# Side-chain changes in a minibinder against a pentapeptide repeat protein

Target, a pentapeptide repeat-containing protein from Corynebacterium (possibly one domain of it): MYKQTPDTWFQEFAGRDISGKDFSGYDLTGINLEASICRGCSFRGAMLAWAILHNAYMKPVIASSEQLAHCEGFEADASEAVGMSL

Starting design, a 94-residue minibinder: GRVRPVDLNPPEARRDLRKVLDFLGIDPGSNYRAGARRYSRRTLEFFVRVPIPGTDDENVYRATVRDGRIREILAFVLRAREPSVPEIRRIPLQ

Predicted structure:
């Protein structure tokens, strides 16, 4: 069963450094993480369908490829090139 | 329940959300949750969650509206006890 997701989260994190945040088990459908820094975040068991990841720094994160398959703007190479050193 | 938007900005967003709700047959006074994102100057995206009666599951929709016209609706069932890999389907617009 998914944990209850605060309504404020859906726009709260865009453009912010939220490194290390534990999103495990949350329904994050449509969450806006555009241009966020998510280094070290955990998405284990989270629903990420249609999450917005344009320019997000997603390496490293705990997530499967299947979880990320329906996200918007996730570019494995671009995220690796941009987010790995930051 | 009232709409609990994450960021329903100008009146046009409310107007477009109403079109989405009407298309999907969702009573504005029912227990649904909605949020919106402006994708571009002319395009809004709506995320609508509707509890499925008799279950802990929800229908989840992403509706794309451009220039006041629905262009795409995607949907999946968010299952309370299932893995985080959705089976996404396209809703025919006819």
């Amino acid at each position: 069963m998914y944990k209850q997701t605060p309504d404020t989260w859906f726009q709260e994190f865009a453009g912010r450094d939220i490194s290390g945040k534990d999103f495990s088990g949350y329904d994050l459908t449509g969450i806006n993480l555009e241009a966020s820094i998510c280094r070290g975040c955990s998405f284990r068991g989270a629903m990420l369908a249609w999450a917005i990841l344009h320019n997000a720094y997603m390496k490293p994160v705990i997530a499967s490829s299947e979880q990320l398959a329906h996200c918007e703007g996730f570019e494995a190479d671009a995220s690796e090139a941009v987010g790995m050193s930051l | 329940g009232r709409v609990r938007p994450v960021d329903l900005n100008p009146p046009e967003a409310r107007r477009d959300l109403r079109k989405v709700l009407d298309f999907l047959g969702i009573d504005p006074g029912s227990n649904y949750r909605a949020g919106a994102r402006r994708y571009s100057r002319r395009t809004l995206e709506f995320f609508v969650r509707v509890p499925i009666p008799g279950t802990d599951d929800e229908n989840v929709y992403r509706a794309t509206v451009r220039d006041g016209r629905i262009r795409e609706i995607l949907a999946f069932v968010l299952r309370a006890r299932e893995p985080s890999v959705p089976e996404i389907r396209r809703i025919p617009l006819q």

The site is mostly loops. The target's W50, M47, A49 and I52 offer nonpolar surface, its D7, D27 and E72 supply negative charge, and its F10 and Q11 lie in a helix. The binder meets this site with four strands and several loops.

All structures are computed, and every effect comes from comparing predicted interfaces, with nothing measured. Each step makes one change to the template, the best design so far.

## Step 1: F76I

The F76I variant is predicted to be a weaker binder. The binder's F76, on strand 4, rests against the target's T29, M47, A49 and W50. With isoleucine, the complex cannot be modelled reliably. A smaller, branched side chain probably cannot cover this patch as a flat ring does.

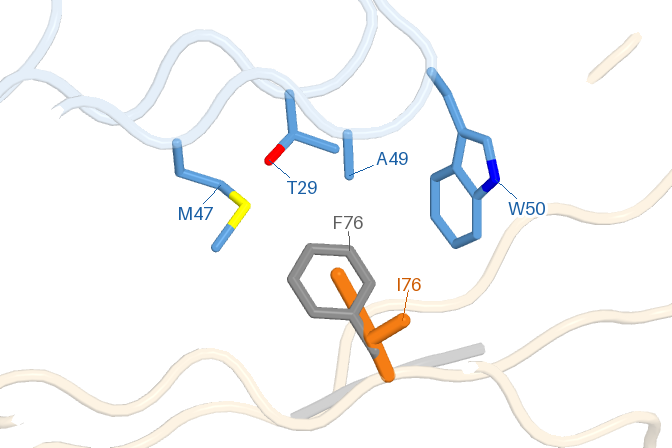
F76I beside the target's T29, M47, A49 and W50, with the old side chain gray, the new one orange and target residues blue. In every panel, a dashed line is a polar contact in that particular model; the text goes by what most predictions agree on, which may be fewer bonds.

## Step 2: P83F

Against the template, P83F comes out about level in the prediction. Proline and phenylalanine at this binder loop position both just graze the target's Y2, so the aromatic ring adds little contact.

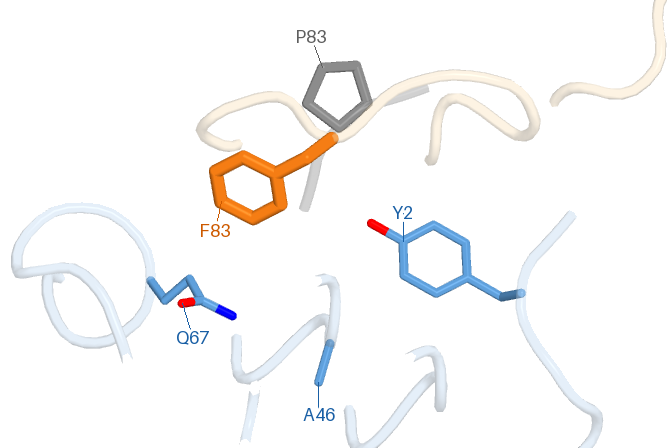
P83F with the target's Y2, A46 and Q67.

## Step 3: S84F

The expectation is that S84F leaves binding about the same. The binder's loop serine only brushes the target's Y2 and M47, whereas phenylalanine lies against Y2, G45, A46 and Q67. The contacts do not explain why this extra packing brings no gain.

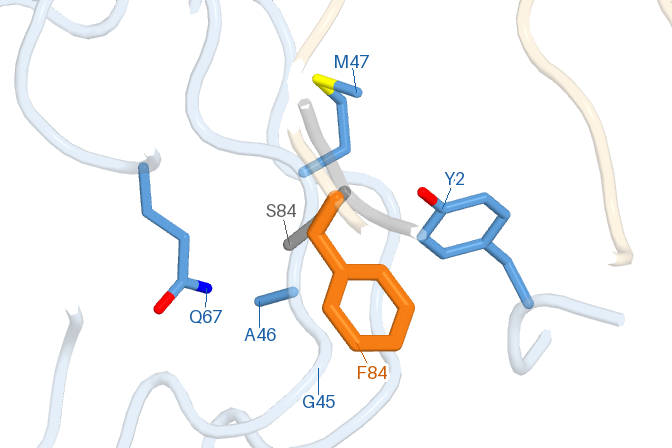
S84F among the target's Y2, G45, A46, M47 and Q67.

## Step 4: R62L

Modelled with the target, R62L appears to bind more weakly. The binder's R62, on strand 3, leans on the target's W50 and forms a salt bridge with its E72. Leucine is shorter and uncharged, and the variant has no dependable placement on the target.

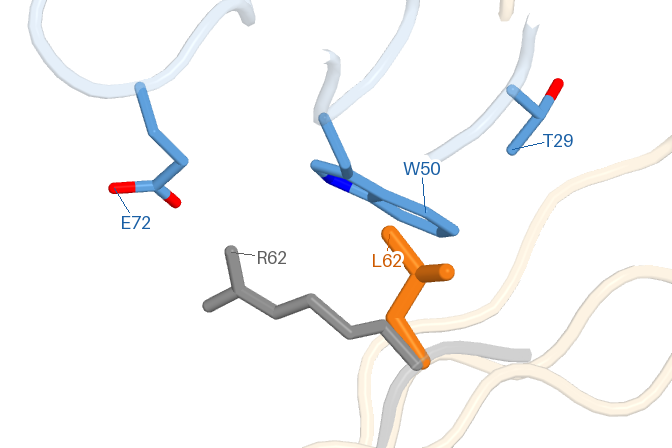
R62L laid onto the template's pose, near the target's T29, W50 and E72.

## Step 5: R62F

R62F is computed to underperform the template. A ring could in principle stack on the target's W50, yet the binding arrangement is again uncertain. Arginine's reach, flexibility or charge may matter more here than nonpolar bulk.

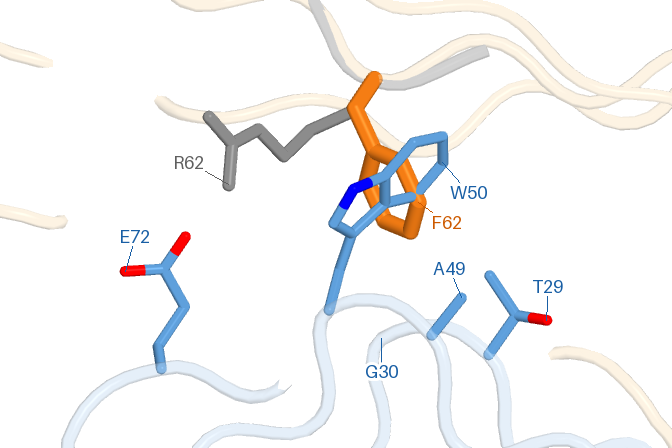
R62F laid onto the template's pose, near the target's T29, G30, A49, W50 and E72.

## Step 6: F76H

The prediction is that F76H weakens binding. Histidine keeps a ring at this binder position, but no trustworthy complex emerges. Taken with isoleucine, this suggests that the target's patch around M47 and W50 prefers a side chain that is both broad and nonpolar.

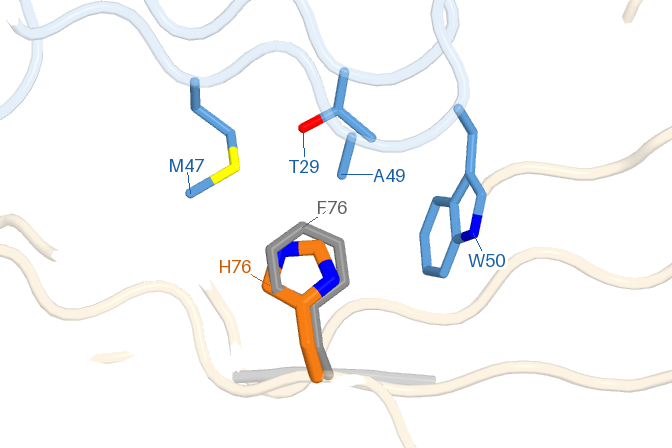
F76H beside the target's T29, M47, A49 and W50.

## Step 7: Y39R

The Y39R variant is a stronger binder in the model and becomes the template. The binder's Y39, on strand 1, has no consistent contact with the target. Arginine forms a salt bridge with the target's E72, while the binder's R62 gives up its own. The acid thus switches partners, and perhaps pairs more comfortably with position 39.

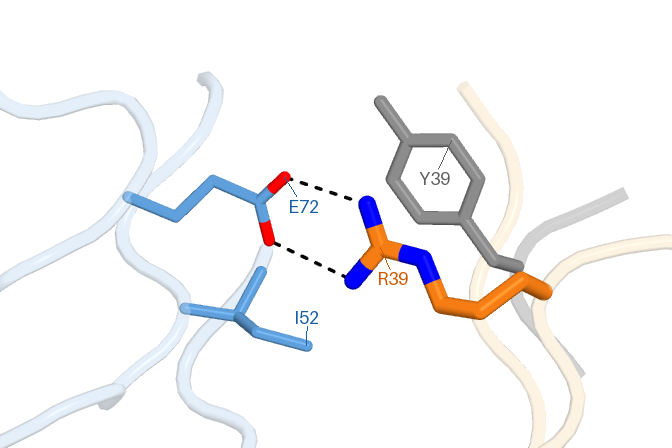
Y39R with the target's I52 and E72.

## Step 8: R62G

R62G falls short of the new template in predicted binding. Although its salt bridge is gone, the binder's R62 still lies against the target's W50, which glycine hardly reaches. Arginine seems to contribute through that contact, and glycine may also loosen the strand.

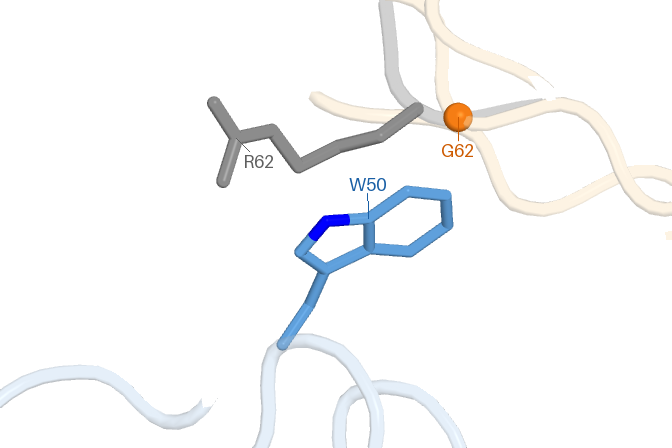
R62G beside the target's W50.

## Step 9: A75L

A75L is expected to make little difference to binding. The binder's alanine, on strand 4, only skims the target's W50, and leucine makes no lasting contact. Neighbouring side chains on a strand point opposite ways, so this one probably faces away from the surface that F76 uses.

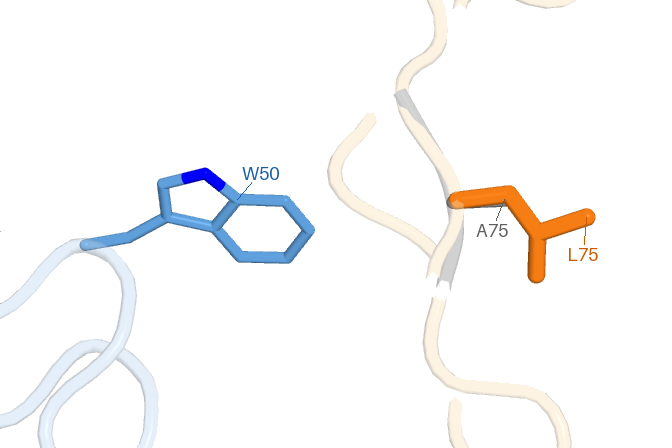
A75L near the target's W50.

## Step 10: L78V

In the modelled complex, L78V is a weaker binder. The binder's L78, on strand 4, spans the target's Y2, D27 and M47. Valine keeps only Y2. It is also nonpolar but one carbon shorter, so lost reach is the likely cause.

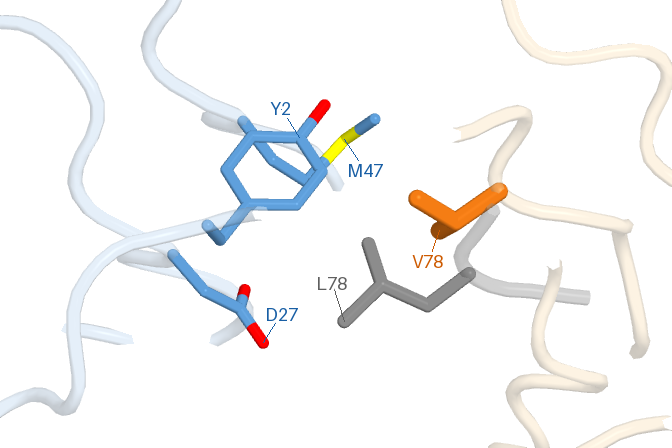
L78V with the target's Y2, D27 and M47.

## Step 11: D56S

D56S is predicted to roughly match the template. The binder's loop aspartate sits against the target's M1, which serine scarcely meets. Elsewhere, the binder's F47 gains contact with the target's F10. These shifts may offset each other, or both may be minor.

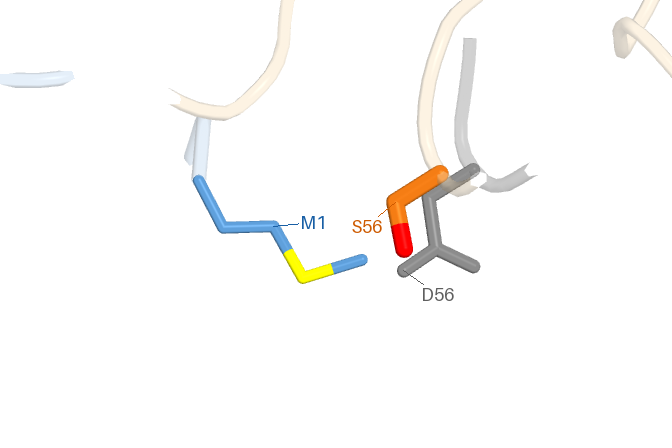
D56S beside the target's M1.

## Step 12: L74E

L74E is expected to strengthen binding and is carried forward. The binder's L74, on strand 4, packs against the target's W50. Glutamate keeps that contact and adds a hydrogen bond to the same residue, while the binder's P86 gains contact with the target's A49. Tryptophan's ring NH can donate a hydrogen bond, which may explain why a carboxylate suits this otherwise nonpolar neighbour.

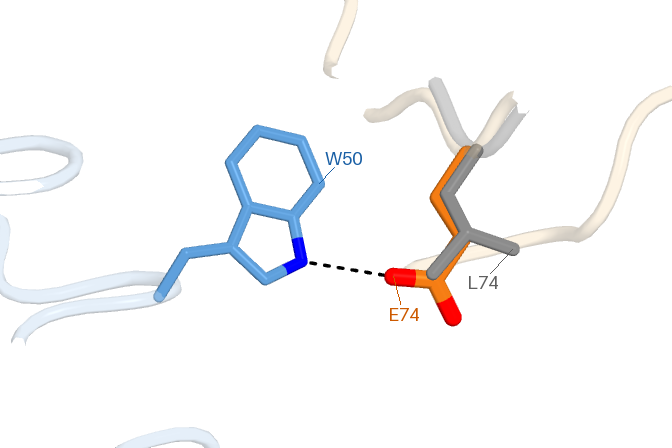
L74E beside the target's W50.

## Step 13: R62L

Modelled on the template that now carries R39 and E74, R62L is a far weaker binder. The binder's R62 rests on the target's W50, and leucine again leaves the complex poorly defined. R62 no longer pairs with the target's E72, so losing that bridge cannot be the explanation here. Its long, charged side chain may be especially suited to lying against the tryptophan ring.

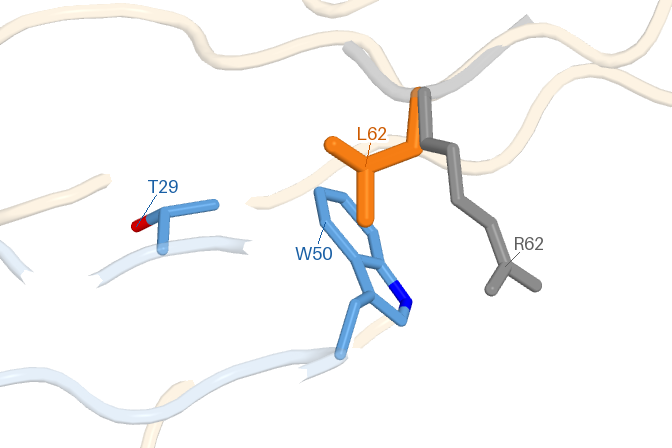
R62L laid onto the template's pose, near the target's T29 and W50.

## Step 14: Y61F

Y61F is computed to be about level with the template. Both rings, on the binder's strand 3, make only glancing contact with the target's W50. The tyrosine hydroxyl appears to contribute little to the interface.

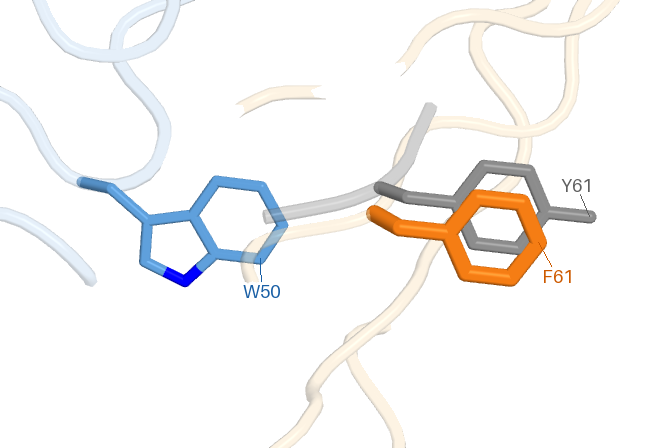
Y61F near the target's W50.

## Step 15: G35K

The prediction is that G35K greatly strengthens binding, and it becomes the template. The binder's G35, on strand 1, has no regular partner on the target. Lysine lies along the target's D7 and F10 and forms a salt bridge with D7. Its hydrocarbon stem suits the ring, and its charged tip suits the acid.

Other contacts shift too. The binder's R37 and F47 gain contact with the target's F10, and R37 hydrogen-bonds to the target's Q11 instead of the W50 backbone. The binder's D56 leaves the target's M1. The gain plausibly reflects this wider engagement of the target's helix.

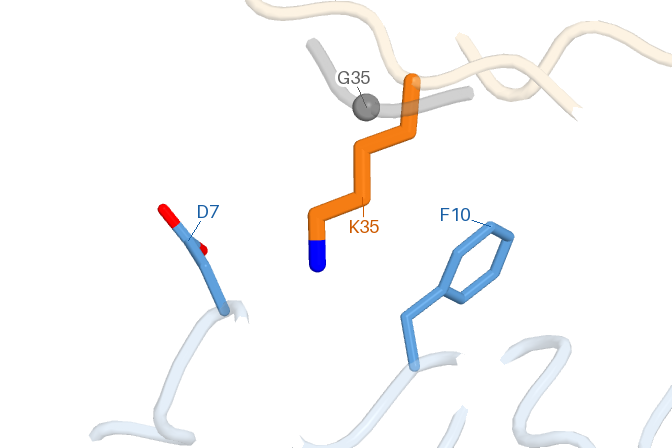
G35K with the target's D7 and F10.

## Step 16: K35Y

The K35Y variant is predicted to bind more weakly. Tyrosine keeps contact with the target's F10 and hydrogen-bonds to its Q11, but loses both the packing and the salt bridge with D7. The binder's R37 moves from the target's F10 toward G30 and the W50 backbone. The binder's V3 and P5 also lose their packing on the target's I52 and Q11, respectively. A neutral ring apparently cannot replace lysine's combination of charge and flexibility.

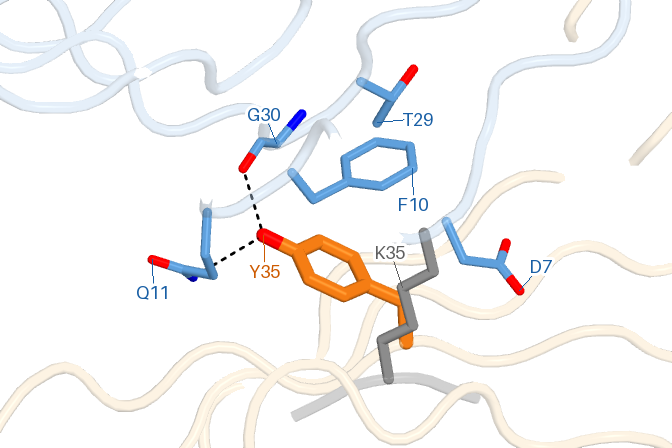
K35Y among the target's D7, F10, Q11, T29 and G30.

## Step 17: E82R

E82R stands about even with the template in the model. Both side chains at this binder loop position are only marginally in touch with the target's Y2. Reversing the charge probably matters little because neither has a charged partner on the target.

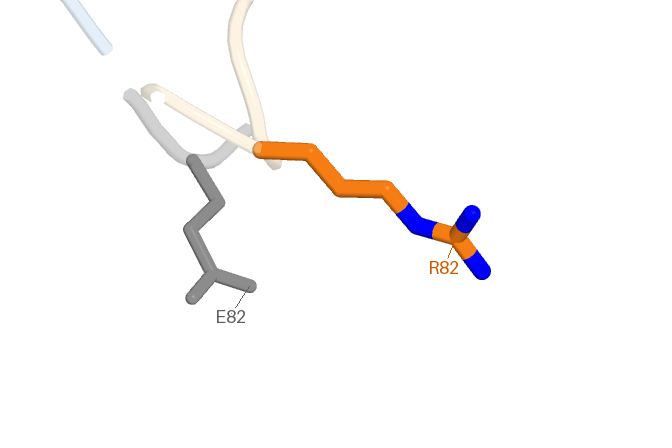
E82R, with no target residue close enough to be drawn.

## Step 18: R79Q

R79Q is expected to leave binding essentially unchanged. Arginine and glutamine in this binder loop both just brush the target's Y2, so removing the charge breaks no salt bridge across the interface.

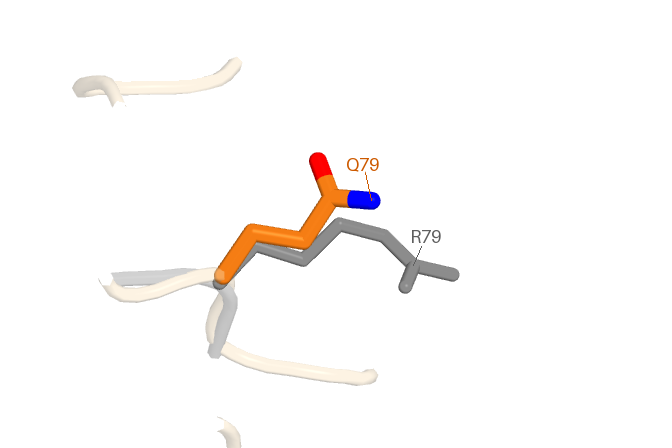
R79Q, with no target residue near enough to show.

## The final design

The best design carries Y39R, L74E and G35K. It is predicted to bind far better than the starting design, and its interface is modelled with confidence.

Final sequence: GRVRPVDLNPPEARRDLRKVLDFLGIDPGSNYRAKARRRSRRTLEFFVRVPIPGTDDENVYRATVRDGRIREIEAFVLRAREPSVPEIRRIPLQ

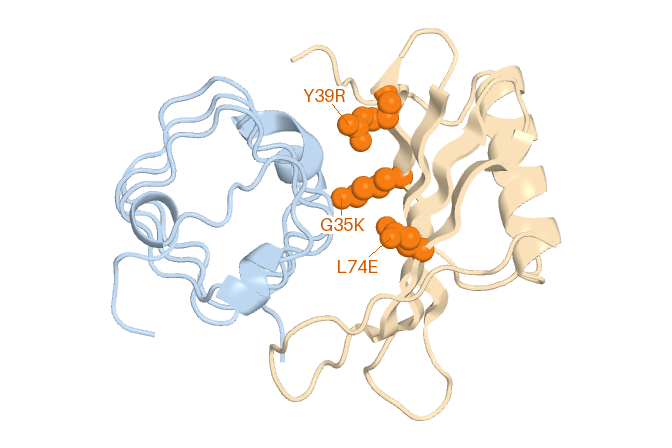
The whole final complex, with the target pale blue, the binder pale orange and the side chains that differ from the start as orange spheres.

## What this target wants from a binder

The predictions favor close packing around the target's W50 and M47. The binder should offer a broad nonpolar ring at 76, leucine's reach at 78, arginine at 62, and a glutamate at 74 that both packs against W50 and hydrogen-bonds to it. The binder's F47, P86 and I88 also cover this region, though no step tests them.

Around that core, the predictions favor long, positive side chains that reach the target's acids: lysine at binder position 35 for D7 and the neighbouring F10, and arginine at 39 for E72. The binder's R49, also untested, pairs with the target's D27.

They argue against isoleucine or histidine at binder position 76, valine at 78, tyrosine in place of lysine at 35, and leucine, phenylalanine or glycine at 62. The changes tried at 56, 61, 75, 79 and 82 to 84 have little predicted effect, even where they add contact.